# Shaping an antibody Fv against a Dyella pathogenicity locus protein

A proline, set in a loop between two helices, lies at the heart of this site on the pathogenicity locus protein from Dyella. The binder is an antibody Fv.

Target sequence, possibly one domain of the protein: MEQFSDWERGCLLDVPGIGLAVVSRLEQIGICTLDQLADAEVDDVLLQISTLLGAACWRTSPQARVAVMLAVALARHSAPLASSR

Starting Fv: VH: DVQLQESGPSLVKPSQTLSLTCSVTGDSVSSGFWSWIRKFPGNRLEYMGYVFVEGITVYNPSLKSRISITRDTSKNQYYLDLNSVTTEDTATYYCANGSNSYWGQGTLVTVSA VL: DIVLTQSPATLSVTPGNSVSLSCRASQSVDSQLHWYQQKSHESPRLLIKAASSLESGIPSRFSGSGSGTDFTLSINSVETEDFGMYFCQQSDENPSTFGGGTKLEIK

Here is the predicted structure of the unmutated complex.
Amino acid sequence: MEQFSDWERGCLLDVPGIGLAVVSRLEQIGICTLDQLADAEVDDVLLQISTLLGAACWRTSPQARVAVMLAVALARHSAPLASSR
Amino acid sequence: DVQLQESGPSLVKPSQTLSLTCSVTGDSVSSGFWSWIRKFPGNRLEYMGYVFVEGITVYNPSLKSRISITRDTSKNQYYLDLNSVTTEDTATYYCANGSNSYWGQGTLVTVSA
Amino acid sequence: DIVLTQSPATLSVTPGNSVSLSCRASQSVDSQLHWYQQKSHESPRLLIKAASSLESGIPSRFSGSGSGTDFTLSINSVETEDFGMYFCQQSDENPSTFGGGTKLEIK
Repeated sequence: MEQFSDWERGCLLDVPGIGLAVVSRLEQIGICTLDQLADAEVDDVLLQISTLLGAACWRTSPQARVAVMLAVALARHSAPLASSR
Repeated sequence: DVQLQESGPSLVKPSQTLSLTCSVTGDSVSSGFWSWIRKFPGNRLEYMGYVFVEGITVYNPSLKSRISITRDTSKNQYYLDLNSVTTEDTATYYCANGSNSYWGQGTLVTVSA
Repeated sequence: DIVLTQSPATLSVTPGNSVSLSCRASQSVDSQLHWYQQKSHESPRLLIKAASSLESGIPSRFSGSGSGTDFTLSINSVETEDFGMYFCQQSDENPSTFGGGTKLEIK
């Protein structure tokens, strides 16, 4: 299973409310780069993780939604900065 | 170097809205996340929340119905609004950058009738 | 909310001696635990980020260790400028929370 690079993982974990559990869930559904995450839709990510875990309550959790929203937003602002170099 | 400076009233009456401004130099409030933290009498710190990119806000649930954190990128400032204050909101209020490596000096706000 | 319990509440030390301050979380925060110093009438100062990363400009006599629920801030050979309050903070889960603090004072 592919993982975020150490740098990408560090960027995600620096945001309060994004913990290692969320990062691991993203990897488990096949999102392992900020570029992939930047192209993701929040509702699709929530559905995929909840389906993988068999935990529908995770999909409707406000905490999970905020964490995924933060992660996608981070990726979208990191990807443009990286490409503008 | 990044510098943060809180400004606003030092005295607010119960039931009013506490409004504070953080003025930032040396970095842009349009990138990263920007926090408000308060310290109560007795040395208890509370993380109030932050504003992030795309207008995303994250608030302490204990304050969710009363708190608003906003920003003005043209002035390079961000703001705290705390509605319906009580004497229990008396605290020193700090603004801080996302890494919490730079803090304002703090401003004491007293809530008193 | 994740509760951070700091111990001891007060630690008296003679300058030159070494001390360790404890922070215990009510659930795992992985390594998302940070340490701050706050002296009287000053803003908090970040010392250690992510359990063990020494912040730029902080003396090397400060170090952090731990992961999960048990974390330690160590000060090797305490100096007179080190007296004050020390707080831990977790950023693993919203709301981010702080410990109650440890007061480091001269013995």

The prefixes H: and L: mark the binder's heavy and light chains, and unprefixed residues belong to the target. Numbering is sequential along each chain. All structures and outcomes are computed, and only experiments could confirm them.

Initially, H:Phe33, H:Tyr50 and L:Ser91 surround Pro16, while CDR-H2 covers the helix carrying Leu70, Ala73, Leu74 and His77. Each trial is compared with the reference, the best design so far.

## Trial 1: L:S91T

L:S91T ranks better and becomes the reference. Like serine, threonine at this CDR-L3 position rests against Pro16 and forms a backbone-to-backbone hydrogen bond with Gly17. Its extra methyl group may improve the fit or steady the loop, though the unchanged contacts cannot establish this.

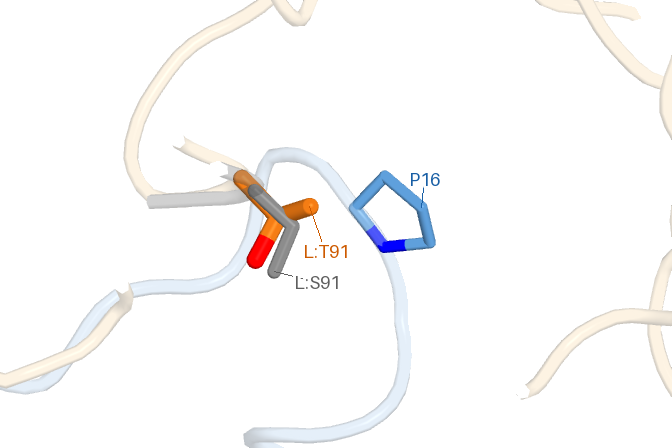
L:S91T beside Pro16, with the old side chain gray, the new one orange and the target blue. In every panel, a dashed line is a polar contact in that particular model; the text goes by what most predictions agree on, which may be fewer bonds.

## Trial 2: L:T91V/L:D92N

Predicted binding is far weaker with L:T91V/L:D92N, so the reference stands. L:Val91 keeps the Pro16 and Gly17 contacts. L:Asp92 grazes Gly17 through Leu20, whereas asparagine stops at Gly19. So small a difference hardly explains the result; the missing hydroxyl or negative charge may matter.

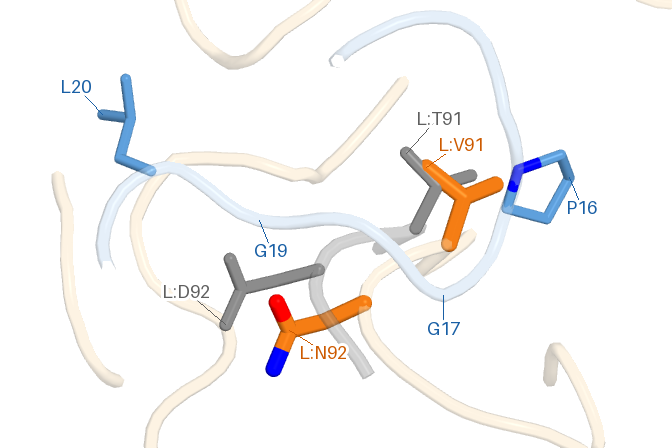
L:T91V/L:D92N with Pro16, Gly17, Gly19 and Leu20.

## Trial 3: H:F33M/L:E93L

The calculation disfavors H:F33M/L:E93L, and neither edit is kept. In CDR-H1, phenylalanine touches Asp14, Val15 and Pro16, while methionine reaches only the latter two. L:Leu93 meets Gln63 as glutamate does. Methionine's flexibility or the removal of glutamate's charge could be responsible.

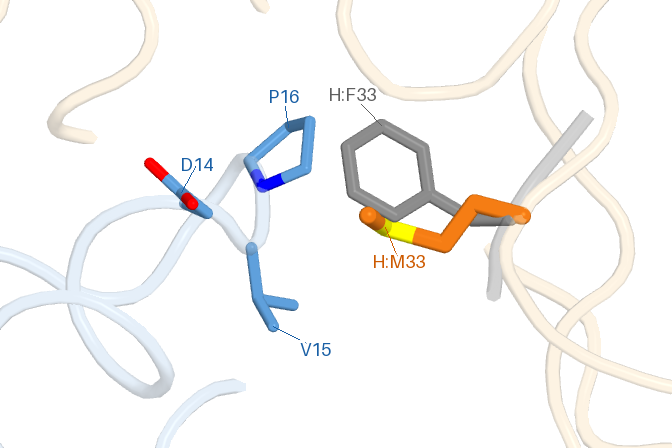
H:F33M with Asp14, Val15 and Pro16.

## Trial 4: H:S30I

H:S30I ranks about the same and is not adopted. Neither serine nor isoleucine makes lasting contact with the target from this CDR-H1 position, so the added hydrophobic surface apparently has nothing to cover.

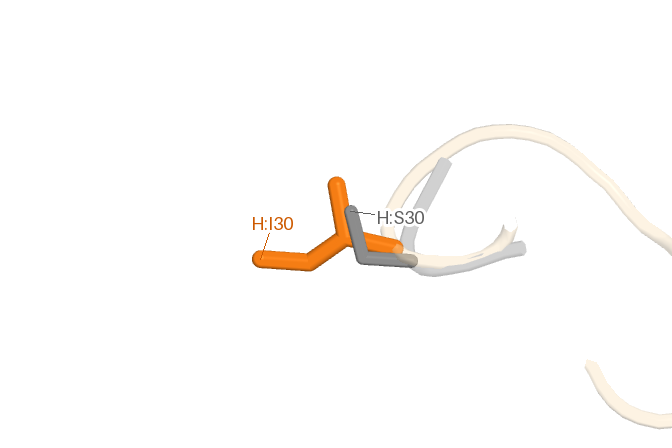
H:S30I, with no target residue near enough to draw.

## Trial 5: H:V53L/L:D92I

H:V53L/L:D92I brings a predicted loss and is dropped. The longer leucine retains valine's contacts with Ala73 and His77, while L:Ile92 loses aspartate's faint touch on Leu20. Nearby, L:Gln32 gives up packing against Leu13 and gains a hydrogen bond to the Ile18 backbone. Both variants lacking L:Asp92 rank worse, suggesting that it helps, but each carries a second edit.

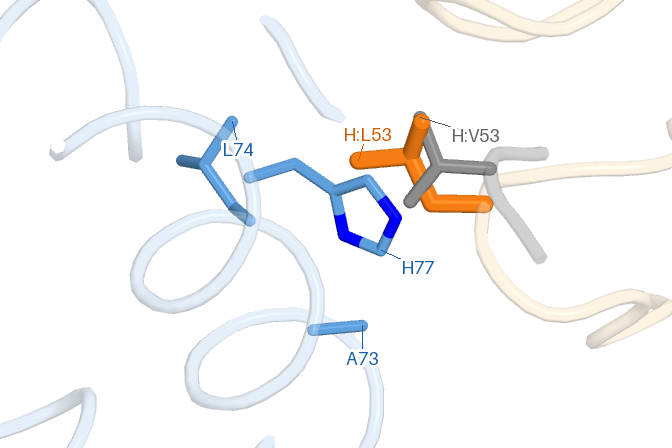
H:V53L with Ala73, Leu74 and His77.

## Trial 6: H:F52D/H:I56V

H:F52D/H:I56V ranks far worse and is discarded. In the reference, H:Phe52 lies against Leu70, Ala73 and Leu74, and H:Ile56 skims the same helix. The variant cannot be placed reliably, so its contacts are unknown. Replacing an aromatic ring with a carboxylate on this nonpolar surface is the likelier cause, since burying an unpaired charge is costly.

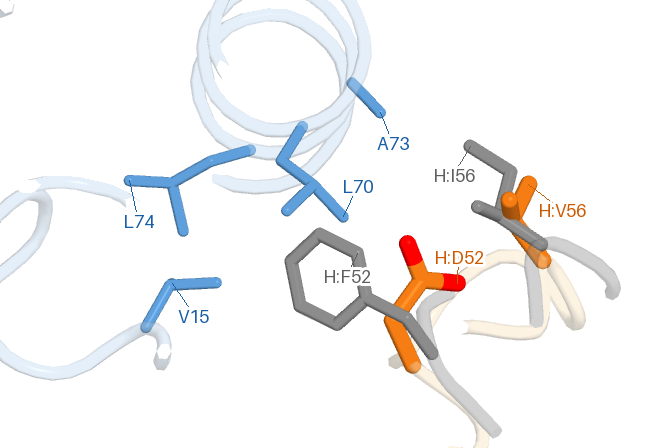
H:F52D/H:I56V laid onto the reference pose, with Val15, Leu70, Ala73 and Leu74.

## Trial 7: H:Y50R

H:Y50R produces a large predicted loss, so tyrosine stays. This CDR-H2 residue both packs against Pro16 and hydrogen-bonds to its backbone, while also touching Leu70. The arginine variant has no dependable modelled pose. Arginine can donate hydrogen bonds, but its flexible, charged side chain probably cannot replace a ring seated against proline.

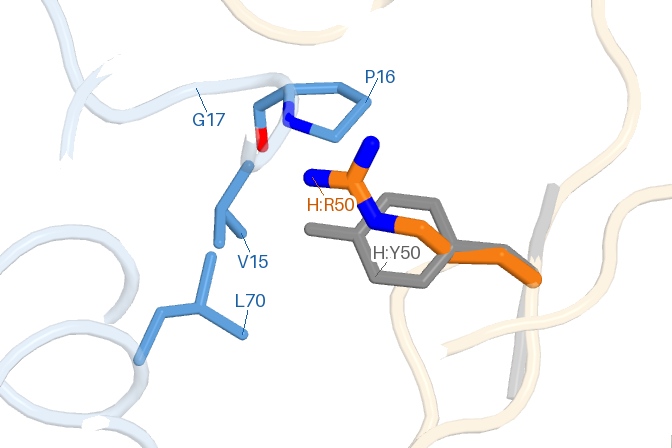
H:Y50R overlaid on the reference pose, with Val15, Pro16, Gly17 and Leu70.

## Trial 8: L:D30E/L:N94R

L:D30E/L:N94R is computed to be highly unfavorable and is rejected. In the reference, L:Asp30 of CDR-L1 contacts Leu20, while L:Asn94 of CDR-L3 hydrogen-bonds to the Pro16 backbone and, through its own backbone, to Gln63. Arginine may crowd this space, but the variant's placement is uncertain and the longer glutamate could also contribute.

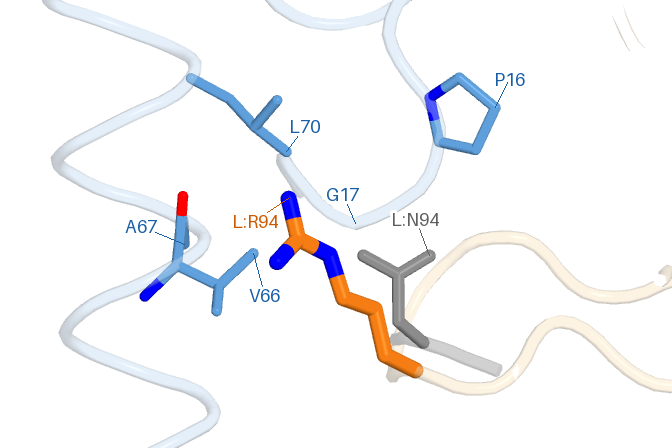
L:N94R superimposed on the reference pose, with Pro16, Gly17, Val66, Ala67 and Leu70.

## Trial 9: H:F33I/H:V58I

Predicted binding is stronger with H:F33I/H:V58I, and both edits join the reference. H:Ile33 holds Val15 and Pro16 but releases Asp14, so that contact appears dispensable. H:Ile58, one carbon larger than valine, remains on Leu70. Elsewhere, H:Ser31 now meets His77 and H:Ile56 meets Met69, while H:Tyr50 leaves Leu70. The two branched, nonpolar side chains may seat the heavy chain better, although their contributions cannot be separated.

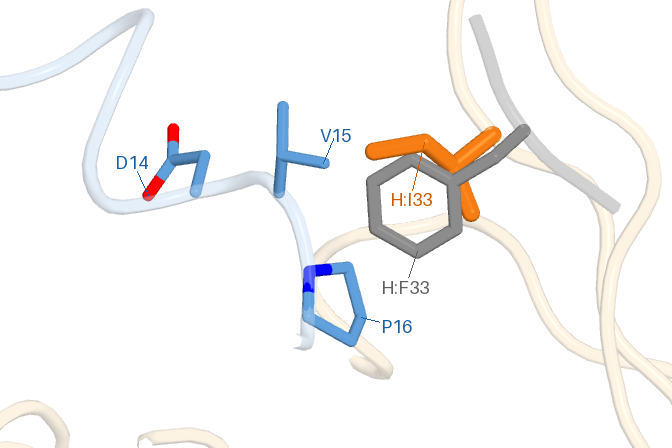
H:F33I with Asp14, Val15 and Pro16.

## Trial 10: H:S30L/H:I56Q

H:S30L/H:I56Q ranks worse, leaving the reference unchanged. H:Leu30, like serine, only brushes His77. H:Gln56 exchanges isoleucine's packing against Met69 for a glancing touch on Ala73. Although H:Phe52 gains Ala73, H:Ser31 loses His77, H:Ile33 loses Pro16 and H:Val53 loses Ala73. A polar amide plausibly suits the methionine less well, loosening the surrounding fit.

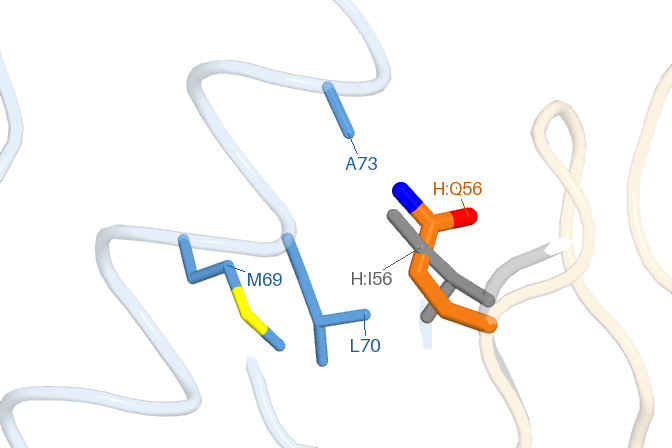
H:I56Q with Met69, Leu70 and Ala73.

## Trial 11: L:Q32M

L:Q32M leaves predicted binding essentially unchanged, and the reference keeps glutamine. This CDR-L1 glutamine packs against Leu13 and hydrogen-bonds to its backbone. Methionine forfeits the bond but touches both Leu13 and Gly19, apparently an even trade.

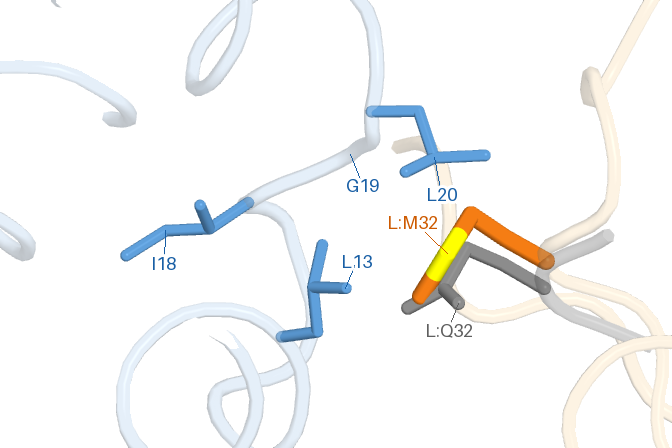
L:Q32M with Leu13, Ile18, Gly19 and Leu20.

## Trial 12: L:Q32M/L:N94L

The calculation favors L:Q32M/L:N94L, and both edits are carried forward. L:Met32 again contacts Leu13 and Gly19. L:Leu94 replaces asparagine's hydrogen bond to Pro16 with packing against Pro16 and Gly17, preserving its own backbone bond to Gln63. Because L:Q32M alone is neutral, the predicted gain points to leucine, at least alongside methionine. Nonpolar cover for the proline seems worth more here than the polar bond.

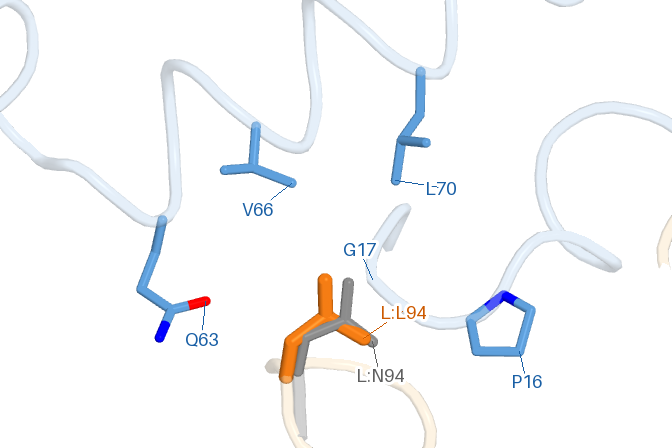
L:N94L with Pro16, Gly17, Gln63, Val66 and Leu70.

## Trial 13: H:S31N

H:S31N is computed to be neutral and is set aside. Serine rests against His77, whereas asparagine hydrogen-bonds to it. The new bond may merely repay the cost of separating both partners from water.

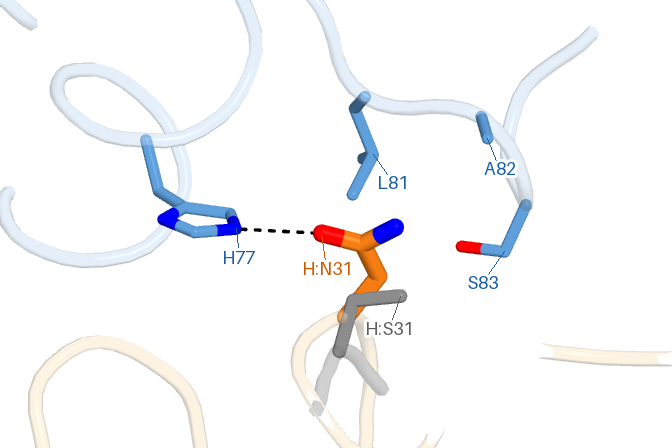
H:S31N with His77, Leu81, Ala82 and Ser83.

## Trial 14: H:I33L/L:L94F

Predicted binding weakens with H:I33L/L:L94F, so neither edit is retained. H:Leu33 preserves the Val15 and Pro16 contacts. L:Phe94, however, only skims Pro16, Gly17 and Gln63, without leucine's backbone hydrogen bond, and L:Met32 loses Gly19. New packing of H:Tyr50 against Leu70 and H:Glu54 against Ala73 does not compensate. The rigid ring may be too bulky for the space leucine fills, though it is not tested alone.

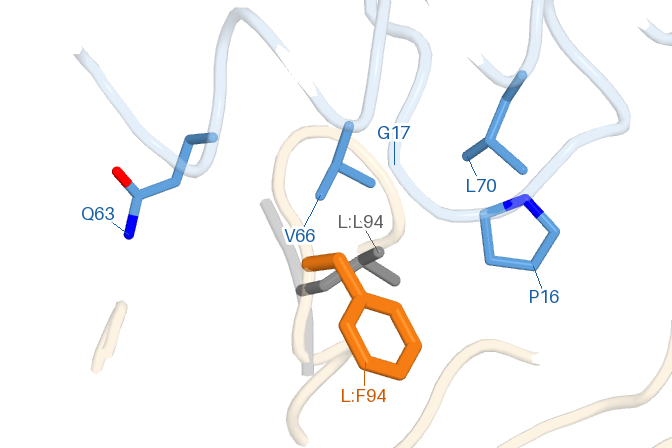
L:L94F with Pro16, Gly17, Gln63, Val66 and Leu70.

## Trial 15: H:S31R/H:Y50G

H:S31R/H:Y50G is computed to be unfavorable and is not kept. Neither new residue engages the target consistently, so serine's contact with His77 and tyrosine's hold on Pro16 both disappear. H:Tyr47 picks up Pro16 and L:Met32 reaches Leu20, but H:Ile33 loses Val15, H:Ile56 loses Met69 and L:Thr91 loses Pro16. Given trial 7, removing the tyrosine is the likelier cause.

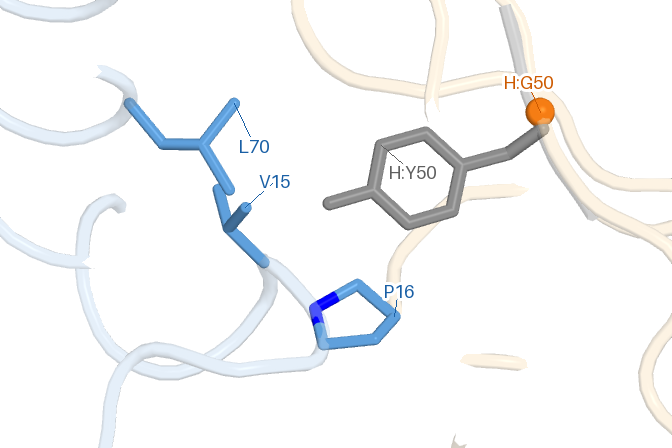
H:Y50G with Val15, Pro16 and Leu70.

## The resulting design

The best design comes from trial 12 and carries H:F33I/H:V58I/L:Q32M/L:S91T/L:N94L. It ranks far better than the start, and its interface is predicted with confidence.

Final Fv: VH: DVQLQESGPSLVKPSQTLSLTCSVTGDSVSSGIWSWIRKFPGNRLEYMGYVFVEGITIYNPSLKSRISITRDTSKNQYYLDLNSVTTEDTATYYCANGSNSYWGQGTLVTVSA VL: DIVLTQSPATLSVTPGNSVSLSCRASQSVDSMLHWYQQKSHESPRLLIKAASSLESGIPSRFSGSGSGTDFTLSINSVETEDFGMYFCQQTDELPSTFGGGTKLEIK

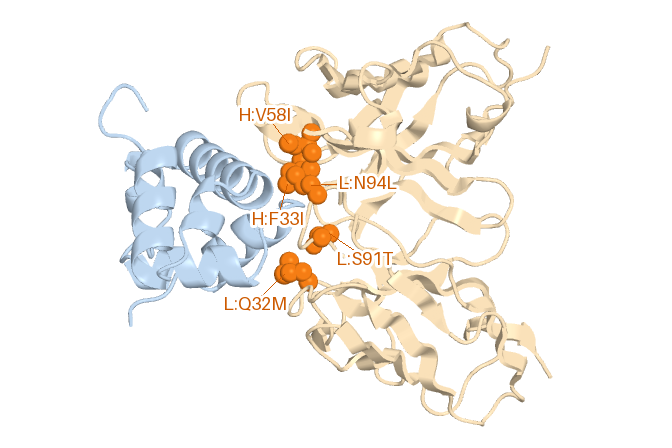
The whole final complex, with the target pale blue, the binder pale orange and side chains that differ from the start as orange spheres.

## What this target wants

The predictions favor a close, largely nonpolar enclosure around Pro16. H:Tyr50 supplies a ring and a hydrogen bond, while moderately sized branched side chains at H:Ile33, L:Thr91 and L:Leu94 complete the pocket. Backbone hydrogen bonds tie CDR-L3 to Gly17 and Gln63.

Along the helix from Met69 to His77, they favor hydrophobic cover from H:Phe52, H:Val53, H:Ile56 and H:Ile58. Modelled salt bridges join L:Lys49 to Asp14 and H:Glu54 to Arg85, though no edit tests them. The lone edits at H:Ser30, H:Ser31 and L:Gln32 make little computed difference.

The clearest thing to avoid is replacing H:Tyr50. With less certainty, because the edits come in pairs, the predictions also disfavor a charge in place of H:Phe52, a polar replacement for H:Ile56, arginine or phenylalanine in place of L:Leu94, and removal of L:Asp92.